# A nanobody interface with a bacterial alkaline-shock protein

The target is a bacterial alkaline-shock protein: MENNNFGQVKISNDVIATIAGLAAIEVEGVGTTSTFTDKLLKNNGVKIQIEEDEVILDVMIIIDYGISIPDIAFKVQENVKNTVETMTGLKVSQVNIHVQGINFKKEKVDKAEAK

The starting binder is a nanobody, numbered sequentially along its chain: QVQLVESGGGPVEAGGSLRLSCAASGRTADIRMTAWFRQAPGKEREFLSVLFWRKGSTSIADSVKGRFTMSRDPAKITVYLQMNGLKPEDTAVYYCAALGPESLSGSDSDINRYDWGQGTQVTVSS

In silico complex, binder last:
């Protein structure tokens, strides 16, 4: 029984995990290249469990060079928790952050795009 | 307040294609993400895809992966849903929805903080 129905919309657990992954990469200093997304084939590197109406998320991220890991991990936890709770109405009890590596290409991609 | 207008729906034969558009206006700077949903008669709204505006990242629901793709035009604050290989079961009203950071200014009872468009009908005949 999926516990992700909050009235007028149906969002599966896999979709919630995918959205959590996108929320994670929204944070400045977390990898933003398509290479990061491509390497995390399932749910953008997020695993979801729901226990007794609480959501537990395990989030795999790549950090830009020169970024404080504790600072960025906290920002990712905050943004993921806020996004998932806002979208689903479910309570997020844990957002566990797993730093997989360092992304040196972040700086080069930003300069090349010239946005 | 963000206003969303879907367009591009209509009748189509099975196997055909449609491209839906969702144009945003109003306080568009508040939009963090735009998503596509659909609702068949008597069913709940079903998530199809999402785009995060800051980096252009997208995801597509497994049920339509390989047939539907999402894209954007950031200059027009517009997202698109390209639908290929349409089947009668794709018949539904298709909605776009936007979510911004201001969703929690009220009580927790405001958790349905999406700004919804009015929808566009897609009807796939066999």
């Amino acid at each position: 029984m999926e516990n992700n129905n909050f009235g007028q919309v149906k969002i599966s657990n896999d979709v919630i995990a995918t959205i959590a992954g996108l929320a994670a990469i929204e944070v400045e200093g977390v990898g933003t290249t398509s290479t990061f997304t491509d390497k995390l084939l399932k749910n953008n590197g997020v695993k979801i469990q729901i226990e007794e109406d609480e959501v537990i998320l395990d989030v795999m991220i790549i950090i830009d060079y020169g970024i404080s890991i504790p600072d960025i991990a906290f920002k990712v936890q905050e943004n993921v928790k806020n996004t998932v709770e806002t979208m689903t109405g479910l309570k997020v009890s844990q957002v566990n952050i797993h730093v997989q590596g360092i992304n040196f290409k972040k700086e080069k991609v930003d300069k090349a795009e010239a946005k | 307040q963000v206003q969303l207008v879907e367009s591009g729906g209509g009748p189509v034969e099975a196997g055909g294609s449609l491209r839906l558009s969702c144009a945003a206006s109003g306080r568009t700077a508040d939009i963090r993400m735009t998503a596509w949903f659909r609702q068949a008669p008597g069913k709940e709204r079903e998530f199809l895809s999402v785009l995060f505006w800051r980096k252009g990242s997208t995801s597509i629901a497994d049920s339509v992966k390989g047939r539907f793709t999402m894209s954007r035009d950031p200059a027009k604050i517009t997202v698109y849903l390209q639908m290929n290989g349409l089947k009668p079961e794709d018949t539904a009203v298709y909605y776009c929805a936007a979510l911004g950071p201001e969703s929690l200014s009220g009580s927790d009872s405001d958790i349905n903080r999406y700004d919804w468009g009015q929808g566009t009908q897609v009807t796939v005949s066999s």

All structures and effects described here are computational predictions for the binding interface, not measurements.

## CDR2 and the target helix around Leu22

The first candidate, S57Y/I111T, leaves predicted affinity about the same. In the binder's CDR2, Ser57 only grazes the target's Leu22 and Ile25, whereas the tyrosine ring rests against both. In CDR3, Ile111 lightly touches the target's Thr86, and threonine finds no steady partner. The binder shifts, bringing its Leu104 against the target's Asn82. The two changes may offset each other, or neither may matter much. The starting design remains the parent sequence, on which each candidate is built until one improves on it.

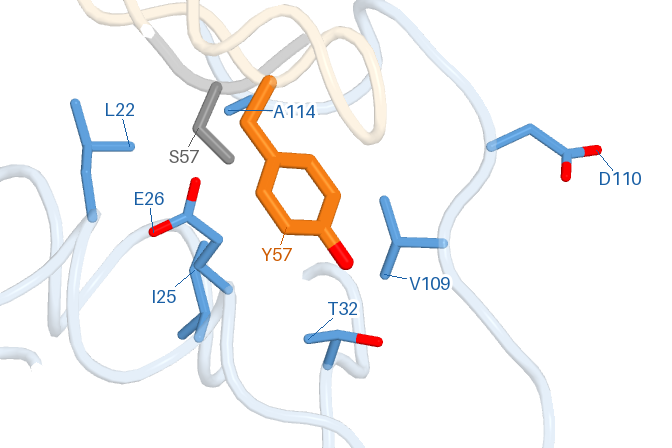
S57Y near the target's Leu22, Ile25 and Glu26, with the old side chain in gray, the new one in orange and target residues in blue. In every panel, a dashed line is a polar contact in that particular model; the discussion ignores those that don't recur across predictions.

S59D is predicted to impair binding. Ser59 of CDR2 lies against the target's Leu22, and with aspartate the complex cannot be placed reliably. A carboxylate is costly to strip of water, and a leucine offers nothing in return, which may explain the loss.

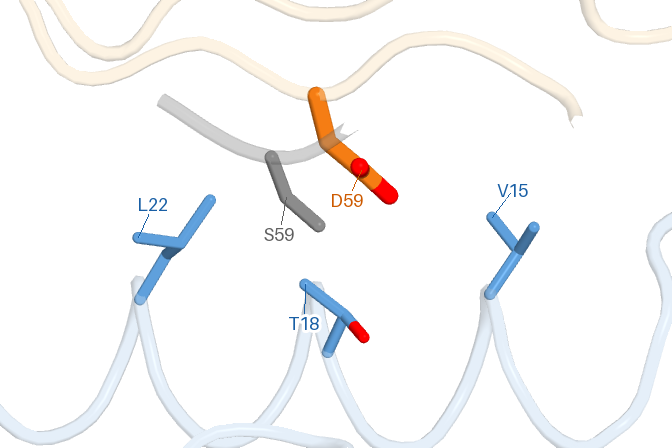
S59D beside the target's Val15, Thr18 and Leu22.

With F52Y, predicted affinity falls sharply. Phe52 of CDR2 sits against the target's Leu22, Ala23 and Glu26, and the tyrosine variant has no trustworthy docked structure. The only difference is a hydroxyl group, so the site probably lacks either room for it or a suitable hydrogen-bonding partner.

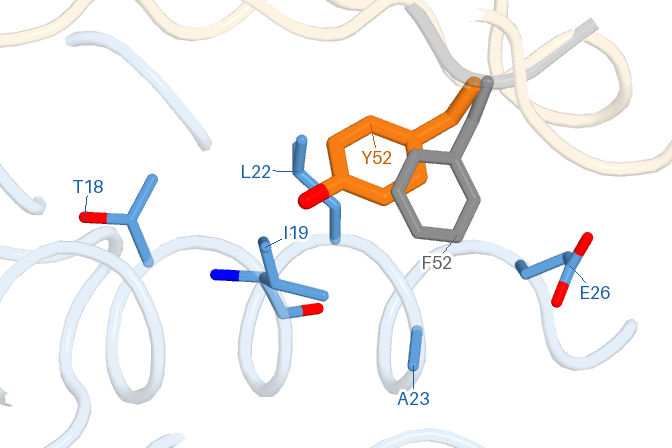
F52Y overlaid on the parent's pose, with the target's Ile19, Leu22, Ala23 and Glu26.

## CDR3 and CDR2 on either side of the site

N112F is expected to hurt. Asn112 of CDR3 has no steady contact with the target, yet replacing it leaves the binding arrangement uncertain. Lost contacts cannot explain this, though an effect on the loop's shape is possible.

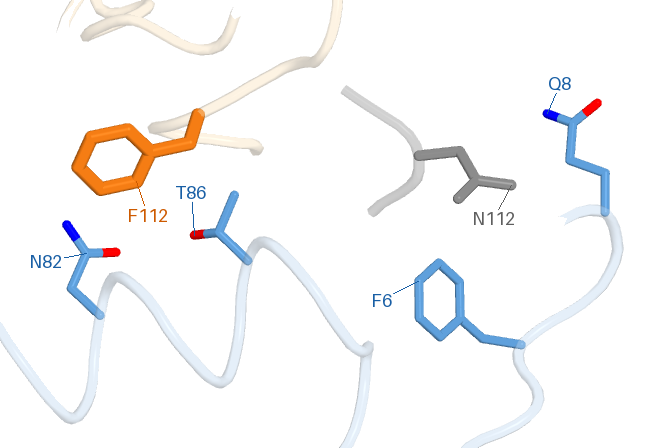
N112F overlaid on the parent's pose, with the target's Phe6, Gln8, Asn82 and Thr86.

The candidate S59T/I111L is predicted to bind better. Thr59 keeps serine's contact with the target's Leu22 and also reaches Thr18, one helical turn away. Leu111 trades a faint contact with the target's Thr86 for packing against Gly7. Elsewhere, the binder's Phe47 gains the target's Ile11, and its Leu104 gains Asn82.

Threonine adds a methyl group while staying small and uncharged, which plausibly suits this helix surface, and leucine branches farther from the backbone than isoleucine does. Neither change is tested alone, so the credit belongs to the pair. Both enter the parent sequence.

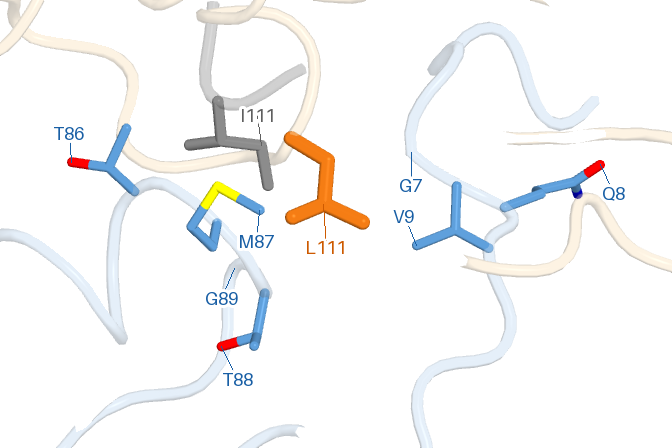
I111L among the target's Gly7, Gln8, Val9 and residues Thr86 to Gly89.

The modelled interface deteriorates badly with F52R/R54H. In the parent, Phe52 contacts the target's Leu22, Ala23, Glu26 and Thr83. Arg54, also in CDR2, forms a hydrogen bond to the backbone of the target's Glu26 and a salt bridge with Glu28. The variant yields no dependable complex. It puts a charge on a largely nonpolar patch and replaces a long cation with a shorter, mostly neutral ring, so either change could be responsible.

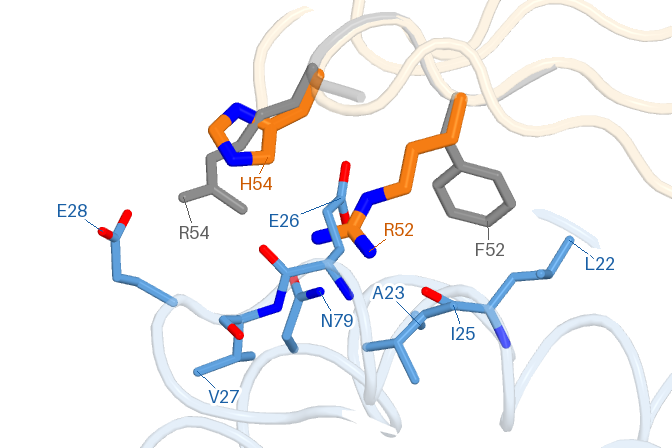
F52R/R54H overlaid on the parent's pose, with the target's Leu22, Ala23, Glu26 and Glu28.

## CDR3 and the helix end at Thr86 and Met87

Y114N is predicted to bind worse. Tyr114 of CDR3 leans against the target's Met87 and forms a hydrogen bond to its backbone. Asparagine bonds to the backbone of Thr86 instead, but gives up the packing. As the binder shifts, its Met33 leaves the target's Met87 and its Trp116 leaves Val9. New contacts from the binder's Phe37, Ser109 and Leu111, to Met87, Glu85 and Val9 respectively, do not make up the difference. A hydrogen bond alone appears insufficient at this position.

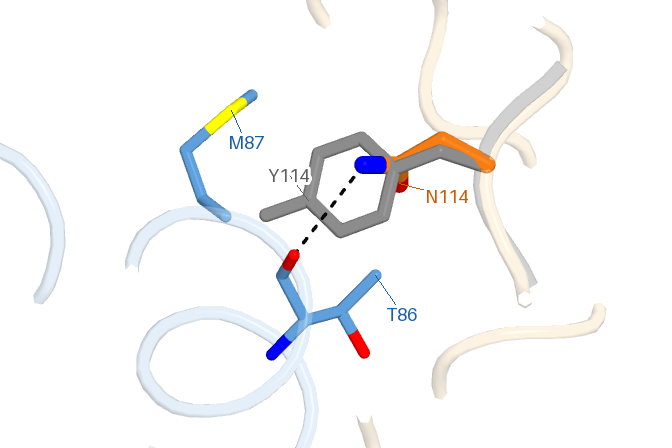
Y114N beside the target's Thr86 and Met87, with the parent binder overlaid on the new pose.

At the same position, Y114I is expected to hurt a great deal. No reliable arrangement emerges to replace the one in which tyrosine holds the target's Met87. Isoleucine is hydrophobic, so nonpolar character alone is not enough either. Its branch next to the backbone may fit the site or the loop poorly.

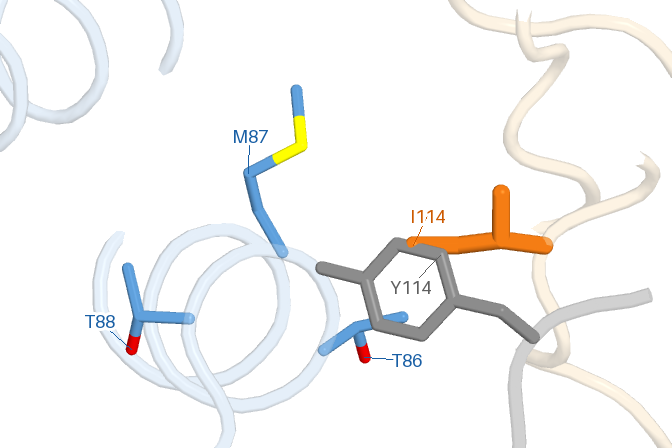
Y114I beside the target's Thr86, Met87 and Thr88.

N112F, now made in the parent carrying Thr59 and Leu111, again lowers predicted affinity. Here Asn112 just brushes the target's Phe6, while phenylalanine makes only glancing contacts with Asn82, Glu85 and Thr86. The binder moves, and its Leu104 leaves the target's Asn82, its Trp116 leaves Val9, and its Tyr114 loses the hydrogen bond to Met87. The ring seems to disturb existing contacts without finding a good seat of its own.

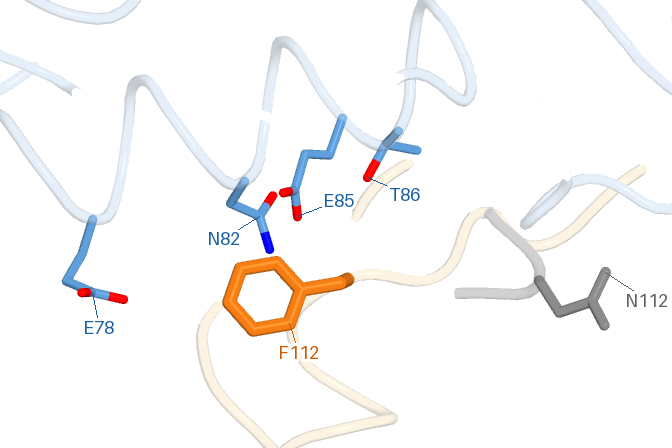
N112F near the target's Glu78, Asn82, Glu85 and Thr86, with the parent binder overlaid on the new pose.

D110G has no clear effect on predicted binding. Neither aspartate nor glycine at this CDR3 position touches the target steadily. The binder shifts so that its Phe47 gains the target's Met87, while its Leu104 and Trp116 lose Asn82 and Val9. These differences apparently balance out, and the parent keeps Asp110.

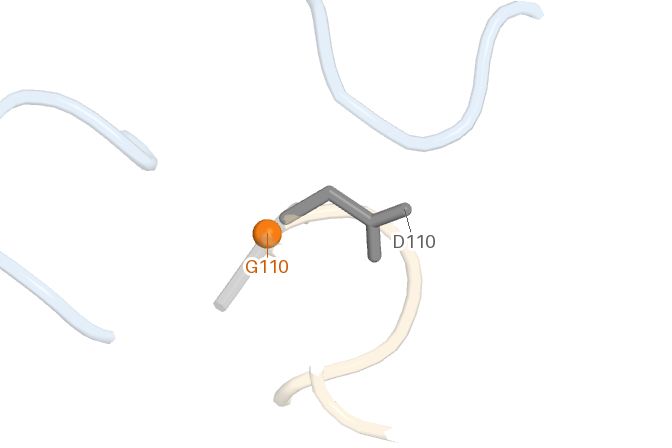
D110G in the binder, with no target residue close enough to be drawn.

## CDR1 and CDR2 around the target's Glu26

Predicted affinity falls with R32L/L111Y. Arg32 of CDR1 ties two target helices together, through a salt bridge with Glu26 on one and hydrogen bonds to Asn79 and Thr83 on the other. Leucine can form neither kind of bond and only skims the target's Ile19 and Met87. Tyr111 leaves the target's Gly7 to lie against Asp38 and Lys42, with a hydrogen bond to Asp38. The binder now docks differently, so the tyrosine's contacts belong to another arrangement, and the loss cannot be assigned to either change alone.

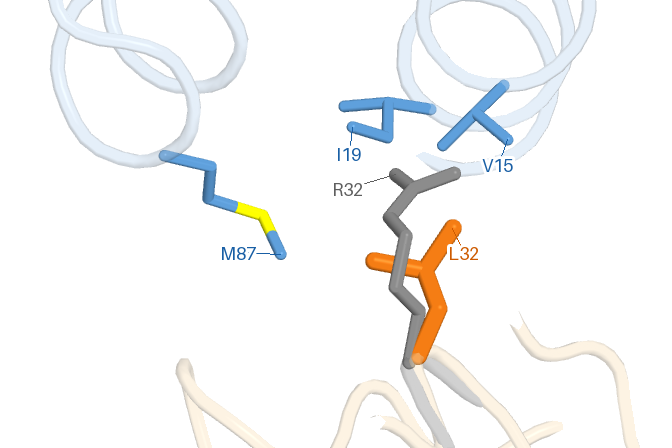
R32L near the target's Val15, Ile19 and Met87, with the parent binder overlaid on the new pose.

R32S on its own is predicted to impair binding severely. Serine lacks the charge and length that let arginine engage the target's Glu26, Asn79 and Thr83 together, and the model settles on no convincing complex. This isolates position 32 and suggests that its long, positively charged side chain anchors the binder.

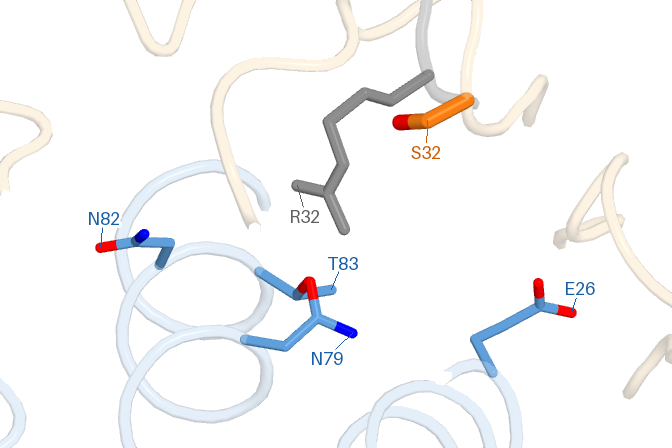
R32S with the target's Glu26, Asn79, Asn82 and Thr83.

The candidate F52L is predicted to bind far worse. The phenyl ring spans the target's Leu22, Ala23, Glu26 and Thr83, and with leucine the binder's placement becomes unreliable. Leucine is nonpolar but smaller and not flat. Taken with the tyrosine and arginine variants, this points to a site that needs both the shape and the nonpolar character of phenylalanine.

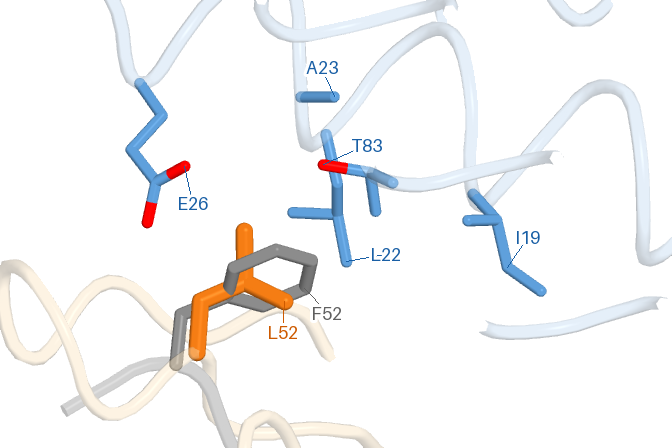
F52L with the target's Ile19, Leu22, Ala23, Glu26 and Thr83.

## CDR3 along the target's Glu85 to Met87

Y114L is predicted to improve binding. Tyrosine's packing and hydrogen bond at the target's Met87 give way to leucine resting against Thr86. The binder shifts, bringing its Ala35 onto the target's Met87 and its framework Glu46 against Lys10, while its Trp116 leaves Val9.

The tyrosine's hydrogen bond is therefore dispensable in the model. Leucine may let the binder settle more closely because it is smaller than tyrosine, less polar than asparagine and, unlike isoleucine, unbranched next to the backbone. The parent sequence takes on Leu114.

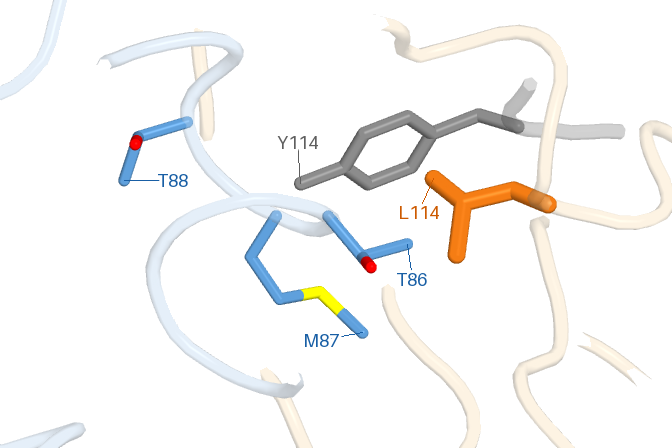
Y114L beside the target's Thr86, Met87 and Thr88.

With D108S, the modelled interface is essentially as good as before. Asp108 of CDR3 forms a salt bridge with the target's Lys91 but also lies near the like-charged Glu85. Serine has no steady contact, so an attraction and a repulsion disappear together and may cancel. The change is not kept.

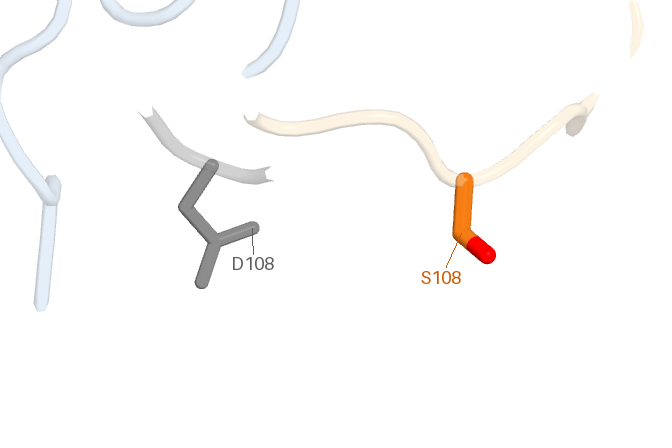
D108S with the parent binder overlaid on the new pose and no target residue close enough to be drawn.

## CDR1 and CDR2 against the target helices

T59W causes a steep fall in predicted affinity. Thr59 contacts the target's Leu22, whereas tryptophan spreads over Val15, Thr18 and Ile19, and the binder's Phe37 and Phe47 gain Met87. However, the binder's framework loses its grip on the target's Lys10: the backbone-to-backbone hydrogen bonds from Arg45 and Phe47 disappear, as does the packing of Glu46. The bulky indole probably levers the framework away from this segment. More contact at one position can thus cost more important contacts elsewhere.

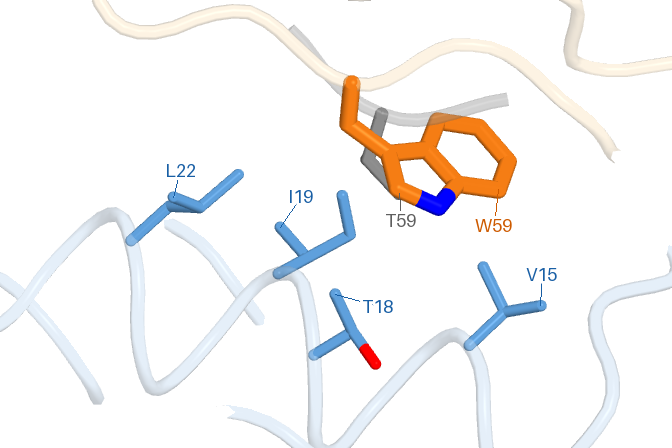
T59W with the target's Val15, Thr18, Ile19 and Leu22.

M33A is expected to help. Met33 of CDR1 presses against the target's Thr83 and Met87, while alanine retains only a light touch on Met87. The gains come from other binder residues. Lys55 lies against the target's Ile25 and makes a backbone hydrogen bond to Glu26, and Leu99 reaches Thr83, although Arg32 loses its hydrogen bond to Thr83. Removing a long side chain may relieve crowding and let the neighbouring loops close in. Ala33 joins the parent sequence.

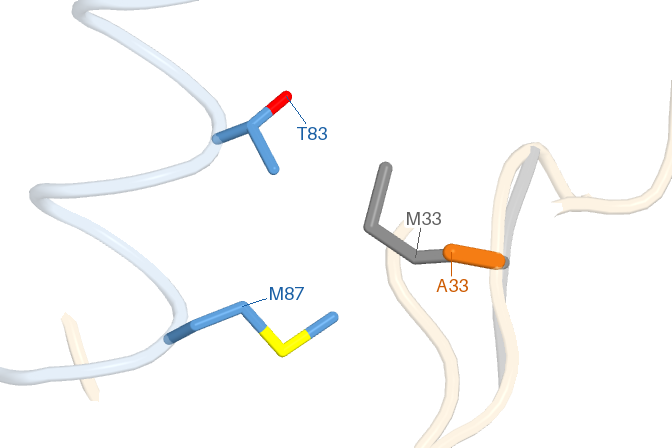
M33A beside the target's Thr83 and Met87.

S57K leaves predicted affinity practically unchanged. Serine and lysine both lie against the target's Leu22, and the added charge finds no partner. Along with the earlier tyrosine variant, this suggests a tolerant position with little to gain from a larger side chain. Ser57 stays.

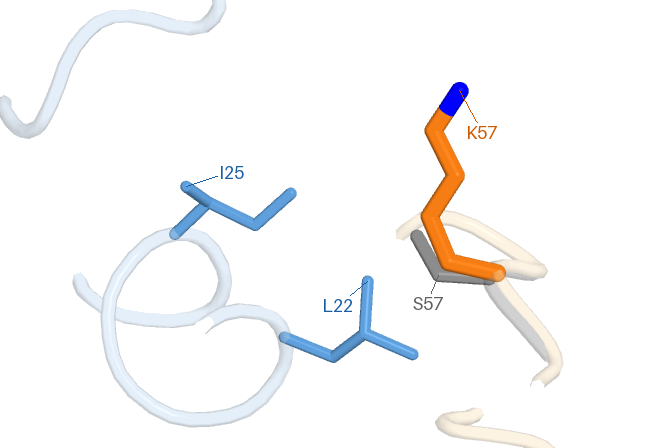
S57K beside the target's Leu22 and Ile25.

## The whole interface

The best design carries M33A/S59T/I111L/Y114L. It is predicted to bind far better than the starting nanobody, and its interface is modelled with confidence.

Its sequence is: QVQLVESGGGPVEAGGSLRLSCAASGRTADIRATAWFRQAPGKEREFLSVLFWRKGSTTIADSVKGRFTMSRDPAKITVYLQMNGLKPEDTAVYYCAALGPESLSGSDSDLNRLDWGQGTQVTVSS

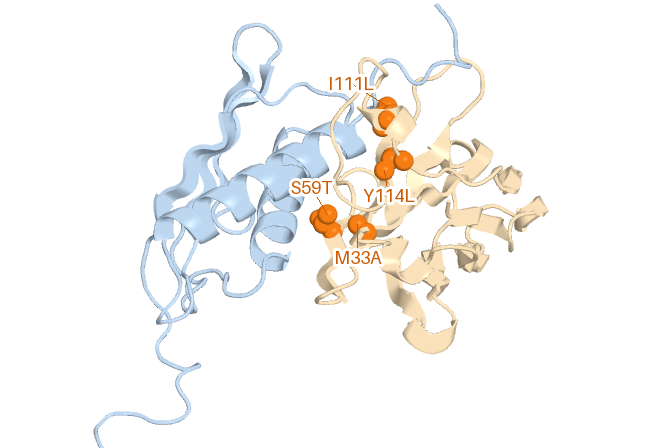
The final complex, with the target in pale blue, the binder in pale orange and the side chains that differ from the start as orange spheres.

Along the target helix from Thr18 to Glu26, the predictions favor a closely fitted CDR2. Binder position 52 needs phenylalanine, lying across Leu22, Ala23, Glu26 and the neighbouring helix's Thr83. Position 59 suits a small, uncharged residue such as threonine, while position 57 is permissive. Arg54 and Lys55 form hydrogen bonds to the target backbone at the end of this helix, though neither is tested alone. In CDR1, position 32 calls for arginine, which in the final model bonds to the target's Asn79 and Asn82.

Around the target's Thr86 and Met87, the predictions favor nonpolar side chains of modest size. Alanine at binder position 33 and leucine at 114 accompany a cover formed by the binder's Ala35, Val50 and Leu99, and Leu111 ends up against the target's Thr88 and Gly89. The framework completes the interface: Arg45 and Phe47 pair with the backbone of the target's Lys10, Phe37 covers Val9, and Phe47 also rests on Ile11, Val15 and Ile19.

The predictions argue against replacing the binder's Phe52 or Arg32, and against aspartate or tryptophan at 59, phenylalanine at 112, and asparagine or isoleucine at 114. Above all, they disfavor added bulk that gains local contacts at the expense of the backbone pairing with the target's Lys10.